Engineer: What is the target, and where does the binder sit?

Analyst: It is peptide-methionine (R)-S-oxide reductase, an enzyme that repairs oxidized methionine. The site is mostly loops, with some strand residues, and mixes aromatic and charged side chains. All structures and binding changes here are computed, not measured.

Engineer: The target sequence is: MAKKLTDDELKRRLPPDVYRVTREKGTEEPFTGKYNNHFENGHYKCVCCGALLFKSKDKFASACGWPAFSLAAGALASGDDADTNVKRRLDSSLGMRRVEVVCKVCDAHLGHVFEDGPAPTNLRYCINSASLSFEPEGSS

The starting binder, 80 residues in three helices, is: SIDEMYRRLVDKGEELANRIEKDYKEGKLTKEKMKDYYDKATKYISALAKIIKNTKNEKIRERAEEIWARLIFGKSMLAQ

Predicted starting complex, target first:
Amino acid sequence: MAKKLTDDELKRRLPPDVYRVTREKGTEEPFTGKYNNHFENGHYKCVCCGALLFKSKDKFASACGWPAFSLAAGALASGDDADTNVKRRLDSSLGMRRVEVVCKVCDAHLGHVFEDGPAPTNLRYCINSASLSFEPEGSS
Amino acid sequence: SIDEMYRRLVDKGEELANRIEKDYKEGKLTKEKMKDYYDKATKYISALAKIIKNTKNEKIRERAEEIWARLIFGKSMLAQ
Repeated sequence: MAKKLTDDELKRRLPPDVYRVTREKGTEEPFTGKYNNHFENGHYKCVCCGALLFKSKDKFASACGWPAFSLAAGALASGDDADTNVKRRLDSSLGMRRVEVVCKVCDAHLGHVFEDGPAPTNLRYCINSASLSFEPEGSS
Repeated sequence: SIDEMYRRLVDKGEELANRIEKDYKEGKLTKEKMKDYYDKATKYISALAKIIKNTKNEKIRERAEEIWARLIFGKSMLAQ
């Protein structure tokens, strides 16, 4: 279930660091995020709006300092984000080709995606833990 | 030999990882260095992945994996 709150509501409700990361494109410190080494079965939702973003089955161990996923929830095996709740934004600033990933529903900053991930997708969604809320599988 | 070529490439990757990590710790990452390091890290990550997949020398694989991981962190940090 996805809800879209105003930025004022989010600023009041979210911890300051979560607001800074998701709404001001801040970066959590590497290796400190609560989901960095988290591999329980379940779902990762947008902390701002509750949209389903990633599933535990697509999470993999990575040395990047942030949670890493090979595929967004709902994606086809090709890694196309069309049927997901994430969208990509190309950022060519500084002459670097960086691909930002945001929540499709509420524009929360999530992180970046790279093409150096594991087969078969070769994708590595490098995502801030601060942007995610985890829901264990079978909790209902 | 193929092993000597692999070792040389891993050595170059390590030199890059060392430079990125040093400049990061010392607050010396300029915009020009960030672009240069990002582009080089991208190339070495790809090359090291091929070494890891293809080498039959376990010491080379283990070292390549270590340097690959350091460059993955470096590239991810530079993208922020």

Binder Y38, in helix 2, lies against target M96, R98 and F114 and hydrogen-bonds to the R97 backbone. Is the predicted effect of Y38K enhancing, neutral or detrimental?

Analyst: Strongly detrimental. The variant cannot be placed reliably on the target. Lysine gives up the ring and hydroxyl and brings positive charge near target R98, which probably explains the loss.

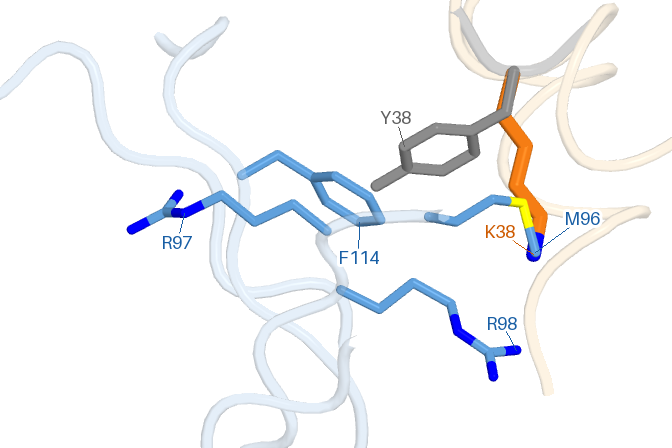
Y38K overlaid on the earlier pose near target M96, R97, R98 and F114, with the old side chain gray, the new orange and target residues blue. The close-ups each come from a single predicted structure, whose polar contacts are dashed; a bond that most other predictions lack is treated as absent in the text.

Engineer: Binder E62, in helix 3, has no lasting target contact. Is E62K expected to bind less or more avidly than the incumbent, our best design so far?

Analyst: More avidly, so it becomes the incumbent. K62 also stays clear of the target, leaving the gain unexplained by contacts.

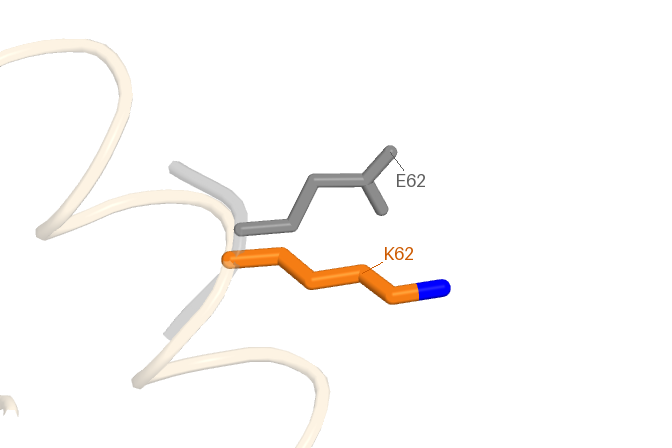
E62K, with no target residue close enough to draw.

Engineer: Binder D39 grazes target G95. Binder A79, in helix 3, rests against target R98 and F114, its backbone hydrogen-bonded to R98. Does D39T/A79W outperform the incumbent in predicted binding?

Analyst: No, it underperforms badly, with no trustworthy placement. Tryptophan may not fit alanine's space, though D39T could contribute.

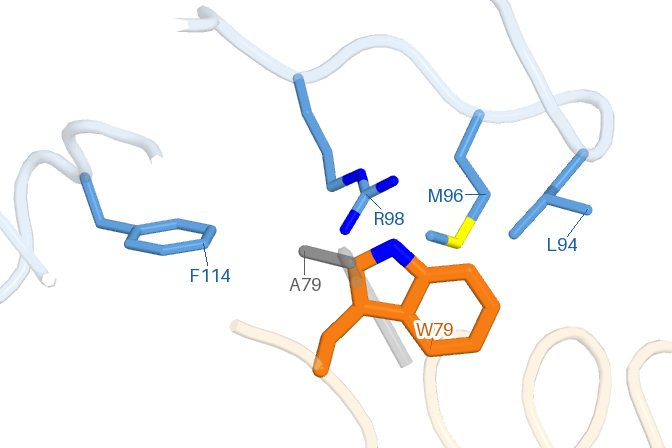
A79W near target L94, M96, R98 and F114.

Engineer: Binder M34 brushes target M96, binder I45 leans on target D116, and binder L78 skims M96 and R98. Is modelled binding worse or better with M34F/I45V/L78G?

Analyst: Much worse, and the pose is uncertain. Glycine may loosen helix 3, valine shortens the reach toward D116, and phenylalanine adds rigid bulk; their effects cannot be separated.

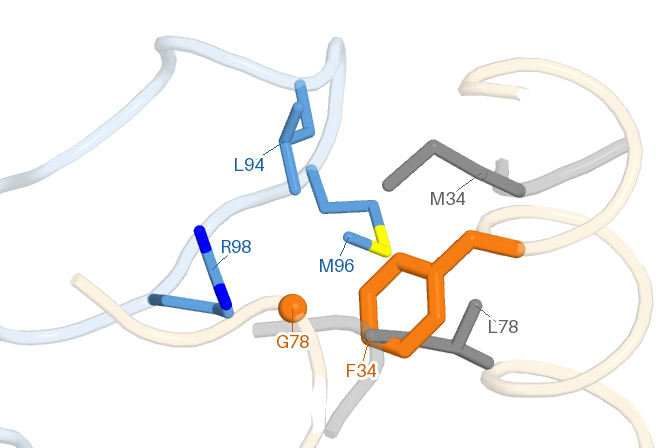
M34F and L78G near target L94, M96 and R98.

Engineer: Binder I72 covers target C64, D116 and R124. Binder S76 meets C64 and W66 and hydrogen-bonds to R124. The binder's terminal Q80 touches target T27 and W66, hydrogen-bonding to T27. How would you classify the predicted effect of I72T/S76N/Q80M?

Analyst: Severely detrimental; no dependable complex emerges. Plausible costs include less hydrophobic surface at 72, crowding at 76 and loss of the amide at 80.

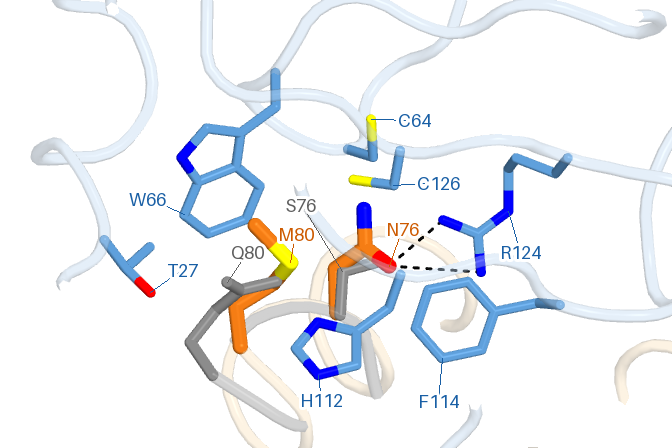
Q80M and S76N near target T27, C64, W66 and R124.

Engineer: Binder V10 and N18 in helix 1, and A49 in helix 2, hold no steady target contacts. Should V10I/N18E/A49G bind less or more avidly?

Analyst: Less avidly, by prediction. The replacements stay off the target too, so contacts offer no explanation. Glycine might destabilize helix 2, but it is not tested alone.

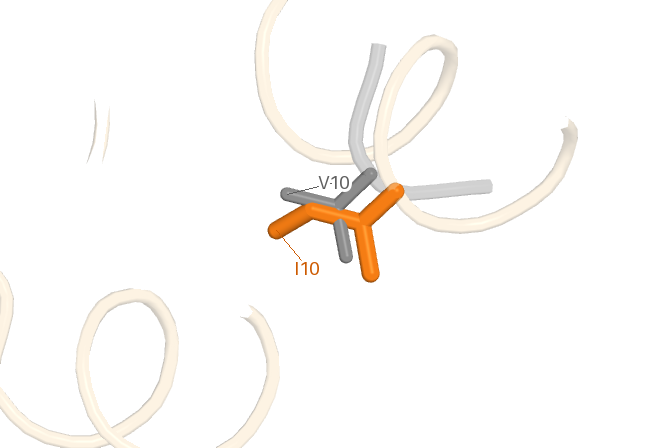
V10I, with no target residue within drawing range.

Engineer: Binder L78 skims target M96 and R98, while Q80 meets T27 and W66. Is L78E/Q80H predicted to outperform the incumbent?

Analyst: No, it falls far behind. E78 keeps the light contacts, and H80 touches T27 and makes a backbone hydrogen bond to it, but leaves W66. Binder Y38 loses target R98, while binder K75 gains a salt bridge to target D116. The losses may outweigh that bridge.

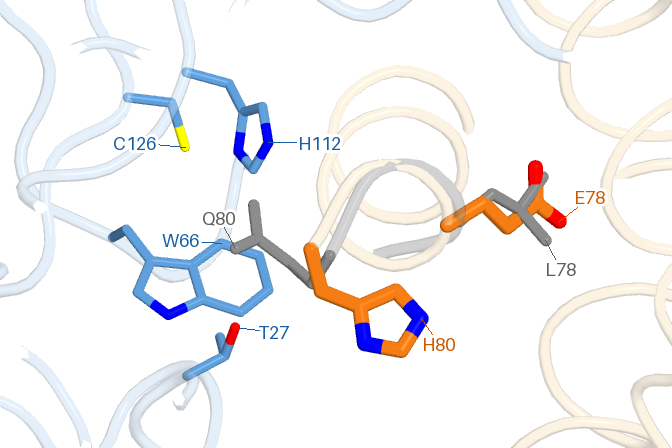
Q80H and L78E, with target T27, W66, H112 and C126.

Engineer: Binder Y38 engages target M96, R97 and R98, binder A69 grazes target A63, and binder K75 lies on target F114. Is computed binding worse or better with Y38F/A69M/K75E?

Analyst: Far worse, without a credible pose. Phenylalanine lacks the hydroxyl that presumably bonds to R97, and glutamate could repel target D116. The bulkier M69 may also matter.

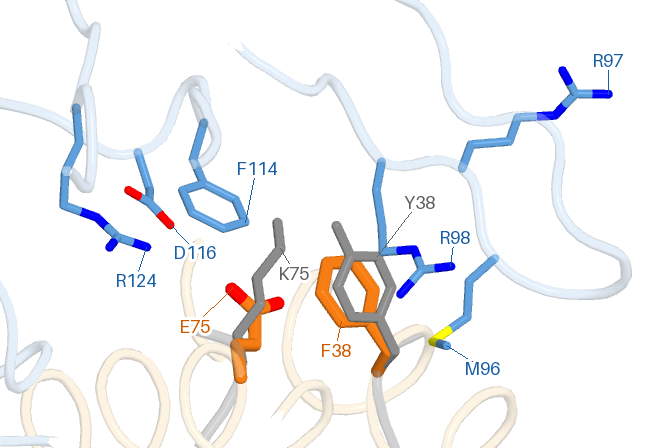
Y38F and K75E superimposed on the earlier pose near target R97, R98, F114 and D116.

Engineer: In helix 2, binder K31 touches target L94 in the starting design but has no steady contact in the incumbent. Binder K35 sits against target G95 and M96. Is K31E/K35P predicted to be enhancing, neutral or detrimental?

Analyst: Enhancing, and both substitutions join E62K in the incumbent. E31 contacts L94, while P35 keeps G95 and lets go of M96. Proline often disrupts helices but is evidently tolerated here. Shedding positive charge near target R97 and R98 may help, though neither substitution can be credited alone.

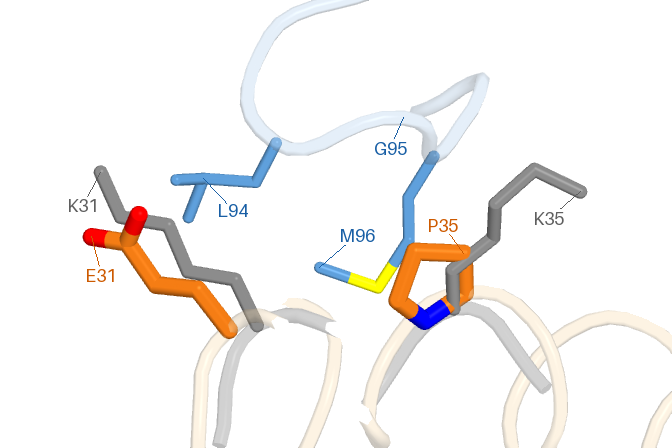
K35P and K31E beside target L94, G95 and M96.

Engineer: Binder K75 lies on target F114, binder M77 brushes W66, and Q80 now rests on T27 and W66 without its hydrogen bond. Is K75M/M77V/Q80E expected to bind less or more avidly?

Analyst: Far less avidly, and its placement is unreliable. Removing a positive charge near D116, adding a negative one at the terminus, or putting helix-disfavoring valine at 77 could each hurt.

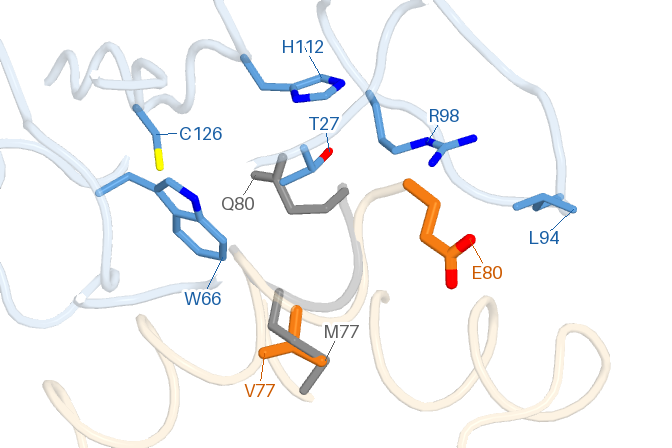
Q80E and M77V laid over the earlier pose, with target T27, W66, R98 and H112.

Engineer: Binder N57 sits in a loop without persistent target contact. Does N57D beat the incumbent in predicted binding?

Analyst: No, they perform about alike, and the incumbent stays. D57 also keeps away from the target, which fits the lack of effect.

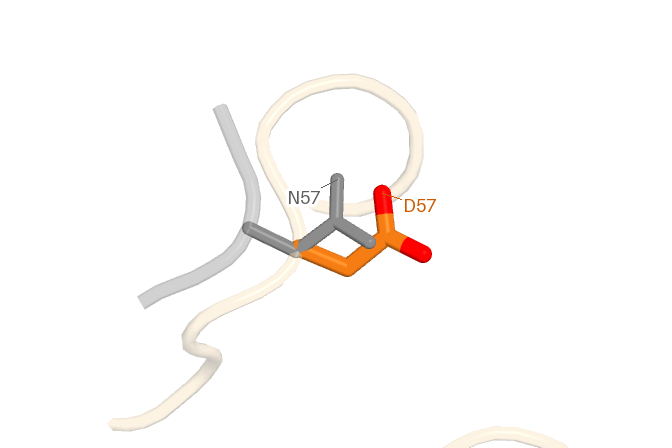
N57D, with no target residue near enough to show.

Engineer: Binder I72 covers target C64, D116 and R124, and Q80 rests on T27 and W66. Is predicted binding worse or better with I72T/Q80R?

Analyst: Much worse. T72 only grazes those partners, and R80 keeps T27 but loses W66. Binder S76 trades C64 for F114, binder F73 picks up C64, and the A79 backbone gains a hydrogen bond to target H112. Helix 3 seems to resettle without making up for the weakened packing.

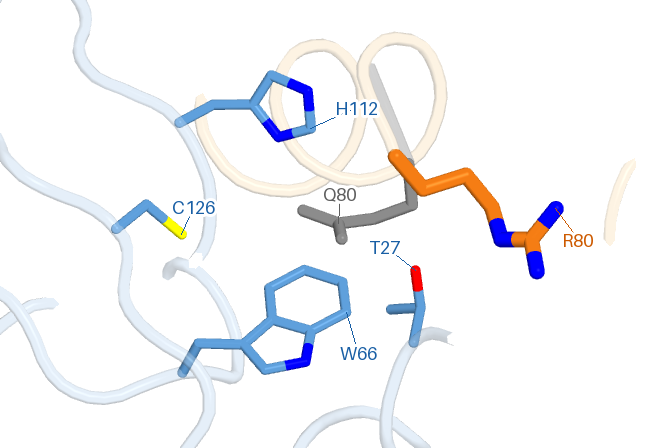
Q80R near target T27, W66, H112 and C126.

Engineer: Binder I72 has those same partners, and A79 nestles against target R98 and F114. How does I72W/A79E classify for predicted affinity?

Analyst: Heavily detrimental, with no settled pose. Glutamate might seem suited to R98, but both replacements are larger and may crowd the interface.

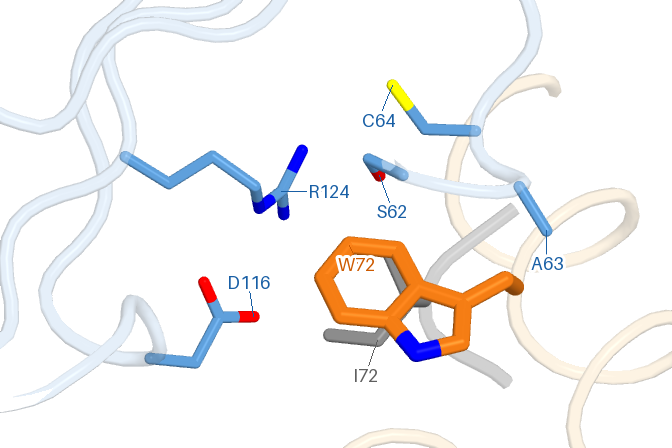
I72W near target S62, A63, C64, D116 and R124.

Engineer: Binder M34 now lies against target M96. I72 and S76 both meet C64 and R124, with S76 also on W66. Is M34Q/I72Y/S76T modelled to bind less or more avidly?

Analyst: Much less avidly; its position on the target is unresolved. Tyrosine's ring or threonine's extra methyl may not fit, and glutamine is a more polar partner for M96.

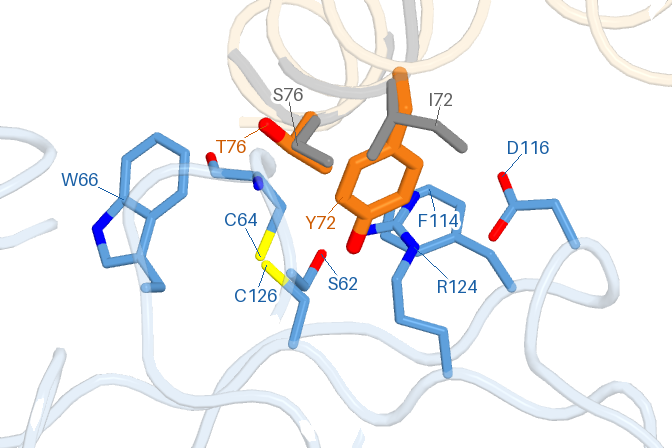
I72Y and S76T overlaid on the earlier pose near target C64, W66, D116 and R124.

Engineer: Binder A79 adjoins target R98 and F114, and Q80 adjoins T27 and W66. Is A79L/Q80S expected to outperform the incumbent?

Analyst: No, it trails by a wide margin and lacks a convincing pose. Leucine may be too large, or serine too short to reach W66.

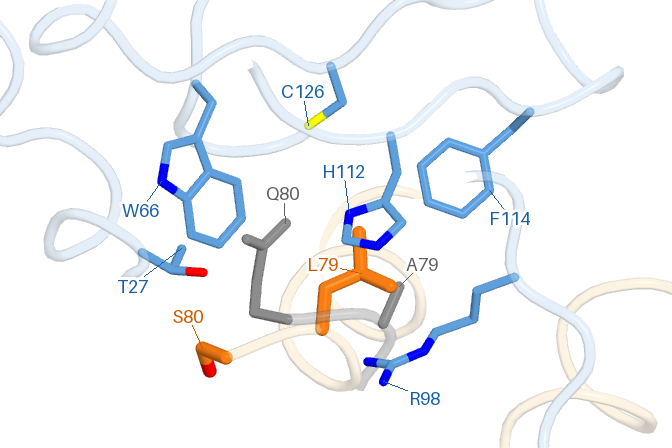
A79L and Q80S near target T27, W66, R98 and F114.

Engineer: Binder Y24, in helix 1, grazes target P30. Binder K28, in a loop, has no steady contact, and binder W68, in helix 3, brushes target D116. Is computed binding worse or better with Y24R/K28T/W68H?

Analyst: Better, so all three are kept. R24 still grazes P30, neither T28 nor H68 holds a target contact, and binder K75 gains a salt bridge to D116. Removing tryptophan may give K75 room, but the bridge also appears in L78E/Q80H with W68 present, so it guarantees nothing.

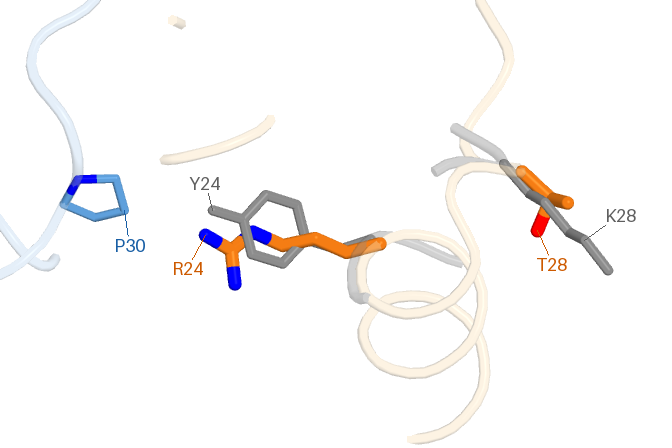
Y24R and K28T, with target P30.

Engineer: Which design is best overall?

Analyst: That one, Y24R/K28T/K31E/K35P/E62K/W68H relative to the start. It is predicted to bind far better than the starting design, with a confidently modelled interface.

Its sequence is: SIDEMYRRLVDKGEELANRIEKDRKEGTLTEEKMPDYYDKATKYISALAKIIKNTKNEKIRKRAEEIHARLIFGKSMLAQ

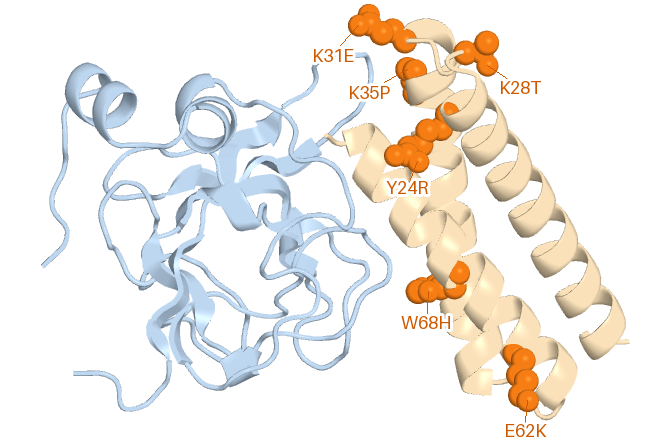
The final complex, target pale blue and binder pale orange, with side chains that differ from the start as orange spheres.

Engineer: What does this target want from a binder?

Analyst: The predictions favor keeping the central contacts and varying the periphery. In binder helix 2, that means tyrosine at 38 for target M96, R97 and R98, with M34 against M96, I45 against D116, and the E31/P35 pair along L94 and G95.

In helix 3, they favor a medium-sized hydrophobic side chain at 72, lysine at 75 for F114 and D116, a small hydroxyl at 76 for R124, and alanine at 79, followed by glutamine against T27 and W66. Binder F73 contacts target P30, F31 and W66 but is never varied.

They disfavor lysine at 38, threonine or aromatics at 72, larger residues at 76 or 79, replacing K75 or Q80, and glycine within helices. Only Y38K is isolated among these, so the rest are inferences from combined substitutions.